A binder to this site on the STAS/SEC14 domain-containing protein from Marixanthomonas must satisfy two kinds of chemistry at once. Helical residues, including phenylalanines, offer a nonpolar surface to cover. Beside them lie charged and polar groups, which are costly to strip of water unless they receive new partners.

Target sequence: MLSPEPILVELEFGTLEIHENCVISTINEGILFDKEERKKMYEVFEKYFEGKPFIYISNRKNDYTVNPTSYLQEDHFSNHLVGMAVLCYSQSSYDNALFEKQFYKRAFNVFYTVEACKLWAKEILHNKN

Starting nanobody, numbered sequentially along the chain: QVQLQESGGGLVQAGGSLRLSCAASGNTFSIFAMGWYRQAPGKEREFVAGIVGDTTAYADSVKGRFTISRDNAKNTVYLQMNSLKPEDTAVYYCAAPLLGKDALYWGQGTQVTVSS

Predicted starting complex, target first:
């Protein structure tokens, strides 16, 4: 159970909740999440997670599109981002996330509850040592 | 609205080949990616292949045997299936994630049956 309050970061296209070992995004409805959005989001990741491993949790509460080729772009902080969990609220969103998974090169899983996302994140980070 | 129509399914012997087509019609400007899924009887639907722009991805079970390609002038995606095995038997569905949606749109499916 997390004791400290998460840090909230507002971006033009969504909100990030920064936790000790993970970050949760809620992206605004109607956004096309592409390489420019990814770049801006990852600059925040670098600020708060420099030098330590973390998991990104994508909360698909709102209806928006990810261009999954954005996952193929290499960057210098990718060694600290261990993997990604997608939090879905419908079968349709789940199926779409599995399409995105095919373009992601690190650990990637899809869940229906935030508790499952956090449990998986804990397991993956523990195995990373 | 976008409509997806698969064709090219059928019965083929193991070791044979089939080519599936998925034609998109309607508001095709909203289609940035297309893919193929399959569902065998009693099993969950699984990803087969996808294409976004010039980038392709394949399920491990079909790599080296299946090739996805796209003809933008015809708004059509193809799945060339070679060296077919009985375990490839399934209904094959074309799918498209659409701009502005966290969803896939599905075709109606085409049956592929690979006999021993």
């Amino acid at each position: 159970m997390l004791s400290p309050e998460p840090i909230l970061v507002e971006l033009e296209f969504g909100t990030l909740e920064i936790h000790e070992n993970c970050v949760i995004s809620t992206i605004n409805e109607g956004i096309l999440f592409d390489k420019e959005e990814r770049k801006k989001m990852y600059e925040v990741f670098e600020k708060y997670f420099e030098g330590k491993p973390f998991i990104y949790i994508s909360n698909r509460k709102n209806d928006y599109t990810v261009n999954p080729t954005s996952y193929l772009q290499e960057d210098h902080f990718s060694n600290h981002l261990v993997g990604m969990a997608v939090l879905c609220y419908s079968q349709s969103s789940y199926d779409n996330a599995l399409f995105e998974k095919q373009f992601y090169k690190r650990a990637f899983n899809v869940f229906y509850t935030v508790e499952a996302c956090k449990l998986w994140a804990k397991e993956i980070l523990h195995n990373k040592n | 609205q976008v409509q997806l129509q698969e064709s090219g399914g059928g019965l083929v012997q193991a070791g044979g080949s089939l080519r599936l087509s998925c034609a998109a019609s309607g508001n095709t400007f909203s289609i940035f990616a297309m893919g193929w899924y399959r569902q065998a009887p009693g099993k969950e639907r699984e990803f087969v292949a996808g294409i976004v722009g010039d980038t392709t991805a394949y399920a491990d079970s079909v790599k080296g045997r299946f090739t996805i390609s796209r003809d933008n002038a015809k708004n059509t995606v193809y799945l060339q299936m070679n060296s077919l095995k009985p375990e490839d038997t399934a209904v094959y569905y074309c799918a498209a994630p659409l701009l502005g949606k966290d969803a896939l749109y599905w075709g109606q499916g085409t049956q592929v049956t690979v006999s021993s």

All structures were computed, as was every verdict on binding, and nothing was measured. In the starting model, which served as the first lead, CDR2 lay against the target's P68, T69, L72 and F103, while CDR1 and the framework helped cover its F99. The CDR3 backbone hydrogen-bonded to the target's loop at D63 and T65.

The first design made the swap G53K in CDR2, and one would expect it to bind about as tightly as the current lead. Neither glycine nor lysine kept a steady contact with the target, so the new charge apparently had little to act on. The swap was not kept.

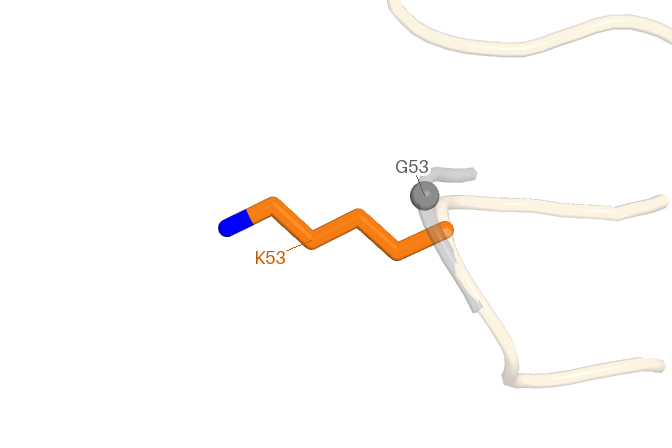
G53K, with no target residue near enough to draw; close-ups show old side chains in gray, new ones in orange and target residues in blue. These views use one predicted model apiece and draw its polar contacts as dashes; the discussion ignores those that don't recur across predictions.

A57I in CDR2 with P97T in CDR3 was expected to lower affinity. Isoleucine touched the target's Q102 and F103 as alanine had, and threonine kept proline's contact with target F99 while adding a hydrogen bond to N96. However, the pose shifted, and the binder's F32 and V52 lost packing, which may have outweighed the new bond. The pair was dropped.

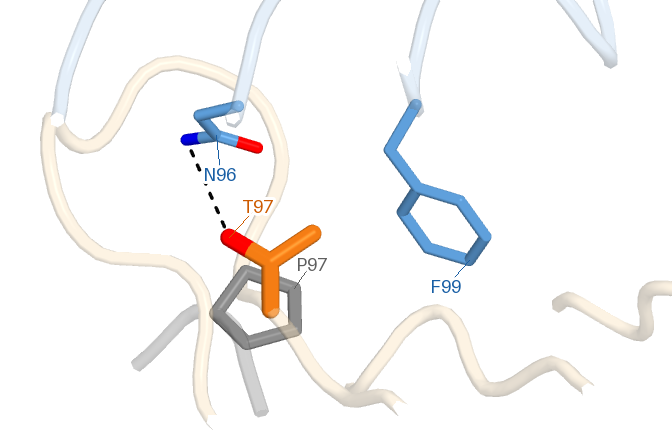
P97T beside target N96 and F99.

For G35L in CDR1, G50L in CDR2 and D102N in CDR3, predicted binding was lower. Both leucines reached target F99, which the glycines had only grazed, but the binder's F47 lost that ring, and its T55 and A57 lost target F103. Asparagine removed a negative charge near target E100 and bonded to the R60 backbone, though aspartate's bond to N96 disappeared. The leucines may have displaced existing packing, but no swap was isolated, and none was kept.

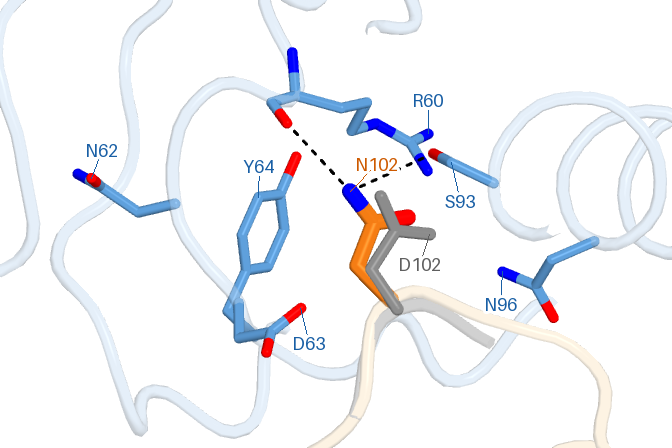
D102N among target R60, N62, D63, Y64, S93 and N96.

After A33I in CDR1 with L99I and A103P in CDR3, the binder was predicted to show a large loss in affinity. I33 added target P68 to alanine's contact with F99, I99 moved from target L32 to E100, and proline, like alanine, made little contact. The backbone bonds from the binder's L98 and G100 to target T65 vanished. Branched and cyclic residues restrict a backbone and may have bent CDR3 unfavorably. All were discarded.

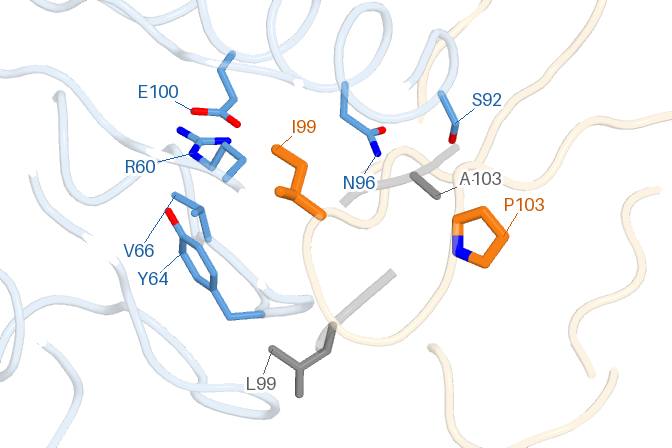
L99I and A103P near target Y64, V66, S92, N96 and E100, with the old binder laid onto the new pose.

With D54E in CDR2 and P97T and D102N in CDR3, one would expect tighter binding than the current lead's. Position 54 had no steady contact before or after. T97 again bonded to target N96. N102 kept bonds to the target's D63 and S93 and added others to the R60 and N62 backbone. An amide can donate hydrogen bonds where a carboxylate cannot, and it avoids repulsion from target D63 and E100. Both CDR3 swaps had appeared in losing designs, so their company evidently mattered. All three were carried forward in the new lead.

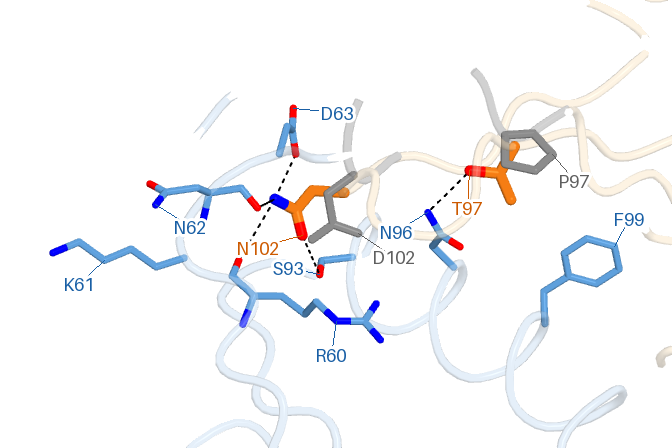
D102N and P97T with target R60, N62, D63, S93, N96 and F99.

I51Q in CDR2 with T97H and L104A in CDR3 was expected to leave affinity intact. Position 51 stayed marginal, and histidine preserved threonine's bond to target N96. Alanine gave up leucine's packing on target D95, N96 and F99, perhaps offset by the binder's V52 and L99 settling against F99. The lead did not change.

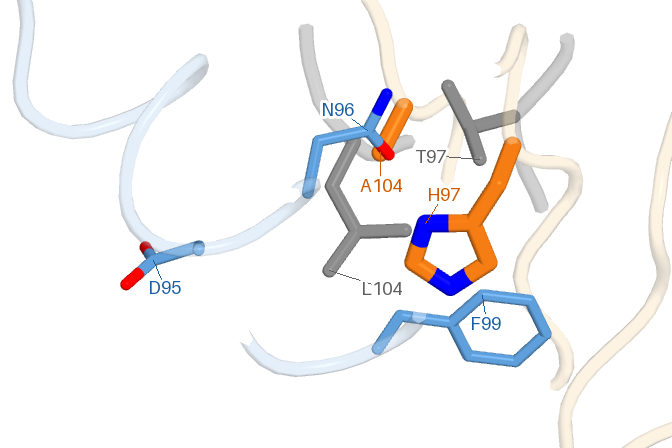
T97H and L104A beside target D95, N96 and F99.

For M34K in CDR1 and N102Q in CDR3, predicted binding was steady. Position 34 scarcely reached the target with either residue. Glutamine retained the bond to the target's R60 backbone but lost asparagine's side-chain bonds to N62, D63 and S93. A longer amide seemed tolerable, though neither swap was adopted.

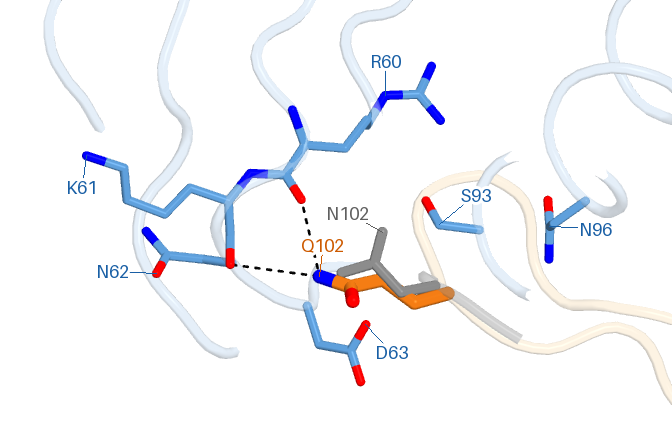
N102Q among target R60, N62, D63, S93 and N96.

After G35F in CDR1 and N102E in CDR3, the binder was predicted to lose much of its affinity. The model could not place it reliably, so the contacts explained nothing. A ring replacing glycine might have crowded target F99, and glutamate might have been repelled by target D63. Both were dropped.

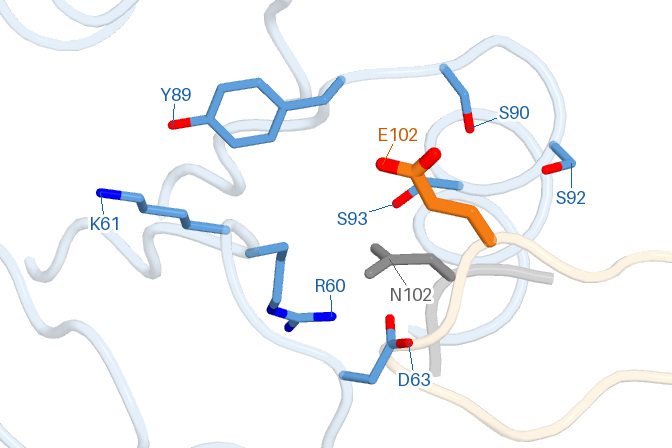
N102E in an uncertain pose near target R60, D63, S92 and S93.

With A33R and G35P in CDR1 and G100E in CDR3, one would expect much weaker binding. Arginine added a bond to target N67, and proline packed on target F99. Glutamate lay against target G30, its backbone bonding to T65 where glycine's had paired with Y64. The pose shifted, and the binder's I31, Y37 and A57 lost contacts. Replacing both glycines may have distorted the fit, and the design was set aside.

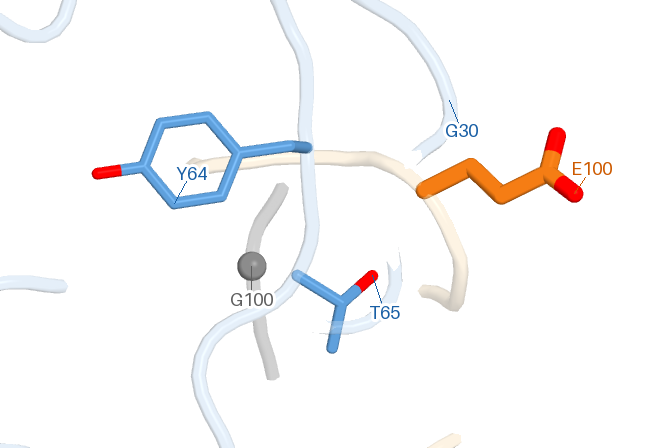
G100E near target G30, Y64 and T65, with the old binder laid onto the new pose.

L98Y in CDR3 was expected to raise affinity. Tyrosine packed on target T65 just as leucine had, and the binder's L99 lost its contact with target Y71. The broader ring may have covered T65 better, but the contacts did not explain the gain. This design became the current lead.

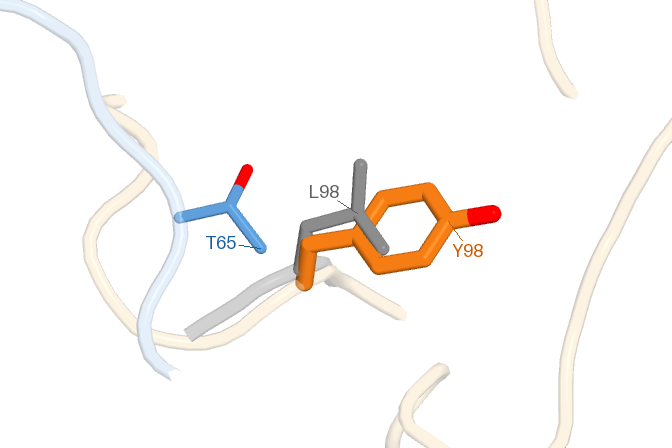
L98Y beside target T65.

For G100D, A103N and L104W, all in CDR3, predicted binding was far lower. Glycine had lain near much of the target's loop, whereas aspartate only brushed T65. N103 traded a backbone bond to target N96 for a bond to S92, and tryptophan kept leucine's partners while bonding to N96. The binder's N102 lost its backbone bond to target D63, suggesting that the added bulk had unseated CDR3. None was retained.

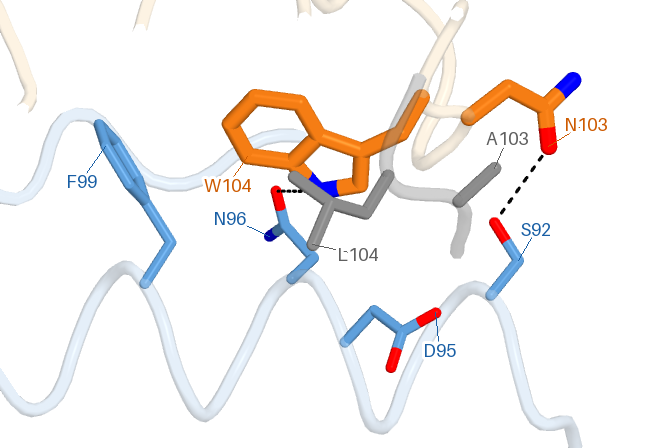
L104W and A103N with target S92, D95, N96 and F99.

After N102Y alone in CDR3, the binder was predicted to show a large loss in affinity. Backbone pairing with target S93 survived, but the bonds to D63 and S92 did not. This polar niche apparently suited an amide far better than a rigid aromatic ring, and asparagine stayed.

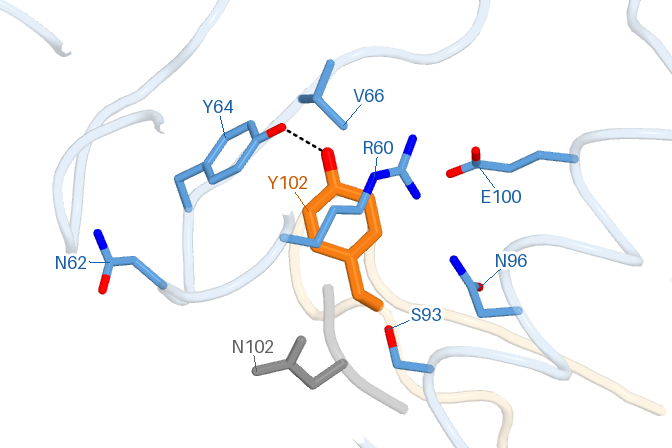
N102Y among target R60, N62, Y64, V66, S93, N96 and E100.

One would expect the A57H variant, altered in CDR2, to bind about as tightly as the current lead. Histidine kept alanine's packing on target Q102 and F103 and added a bond to the Q102 backbone. The binder's V52 and T97 lost their contacts with the target's phenylalanines, perhaps cancelling the benefit. The swap was not kept.

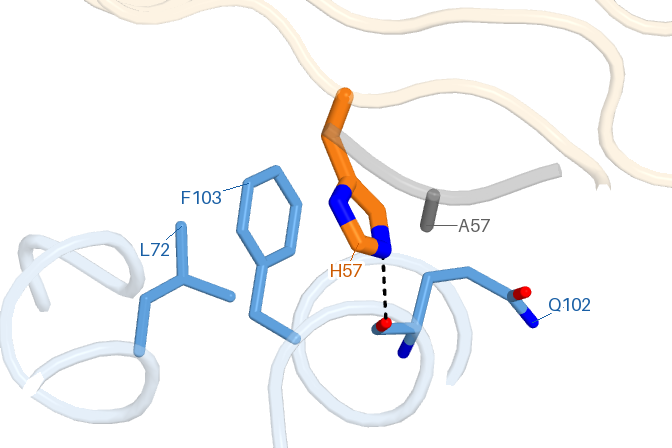
A57H with target L72, Q102 and F103.

V52L in CDR2 with N102R in CDR3 was expected to lower affinity. Leucine added target L72 to valine's contacts with P68 and F103. Arginine lay against target R60 and D63 without forming a salt bridge, and asparagine's hydrogen bonds were gone. That loss, with a like charge beside R60, seemed the likelier cause, though it was not isolated. Both were dropped.

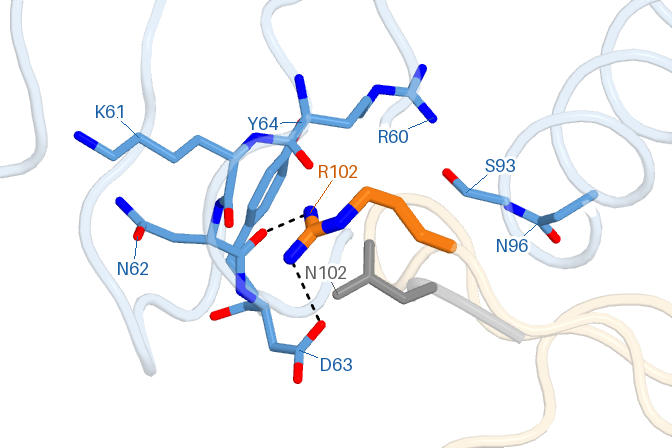
N102R among target R60, N62, D63, Y64, S93 and N96.

For G100P in CDR3, predicted binding was lower. Proline left glycine's place along the target's loop and touched G30 instead, while the binder's N102 lost its backbone bond to target D63. Together with the aspartate and glutamate designs, this suggested that the turn needed glycine's small size or flexibility. Glycine stayed.

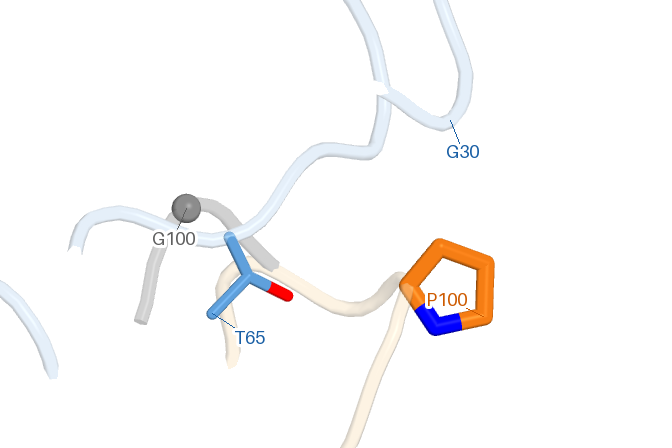
G100P near target G30 and T65, with the old binder laid onto the new pose.

After G53K and A57I in CDR2, the binder was predicted to show a gain over the current lead. Lysine came only loosely near target D34 and N67. Isoleucine packed on target F103, a natural partner for a nonpolar side chain, but gave up Q102. The binder's V52 regained target F99, and its W106 bonded to D95. G53K had earlier been neutral and A57I part of a losing pair, so neither could take sole credit. Both entered the new lead.

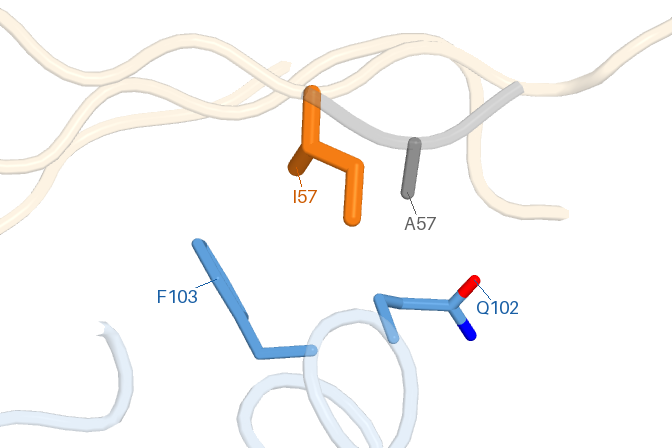
A57I with target Q102 and F103.

With F32S in CDR1, one would expect weaker binding. Phenylalanine had covered the target's L32, T65 and N67, whereas serine made no lasting contact. The binder's N102 also lost bonds to target R60 and S93, so the ring may have steadied the wider interface. Phenylalanine stayed.

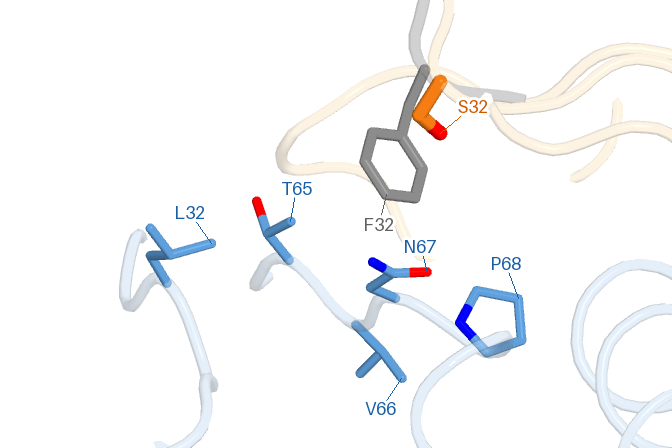
F32S with target L32, T65, V66, N67 and P68.

The best design overall carried G53K, D54E, A57I, P97T, L98Y and D102N. It was predicted, with a confidently modelled interface, to bind far better than the starting nanobody.

Final sequence: QVQLQESGGGLVQAGGSLRLSCAASGNTFSIFAMGWYRQAPGKEREFVAGIVKETTIYADSVKGRFTISRDNAKNTVYLQMNSLKPEDTAVYYCAATYLGKNALYWGQGTQVTVSS

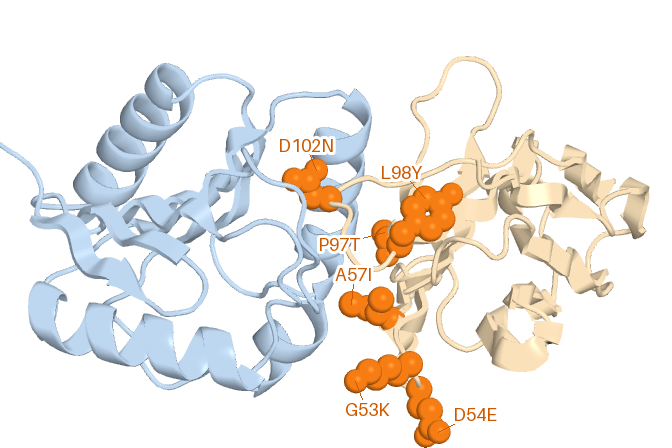
The final complex, with the target in pale blue, the binder in pale orange and side chains that differ from the start as orange spheres.

For this target, the predictions favor a CDR3 that hydrogen-bonds to the loop from R60 to T65 and to S92 and S93. That means glycine at binder position 100 and a neutral amide, preferably asparagine, at 102, with K101 pairing with target D63. They also favor aromatic rings at binder positions 32 and 98, near target T65. On the helical face, nonpolar A33, F47, V52 and I57 of the binder cover the target's P68, F99 and F103, while binder L104 and W106 meet target D95. Binder position 97 accepted threonine or histidine, which could bond to target N96.

The predictions argue against tyrosine at binder position 102, proline at 100 and serine at 32, each tested alone. Replacing binder A33 or G35, acids at 100, and glutamate or arginine at 102 also appeared only in losing designs, though always alongside other swaps. Added contacts often brought no predicted gain when existing packing or CDR3 backbone bonds were lost with them.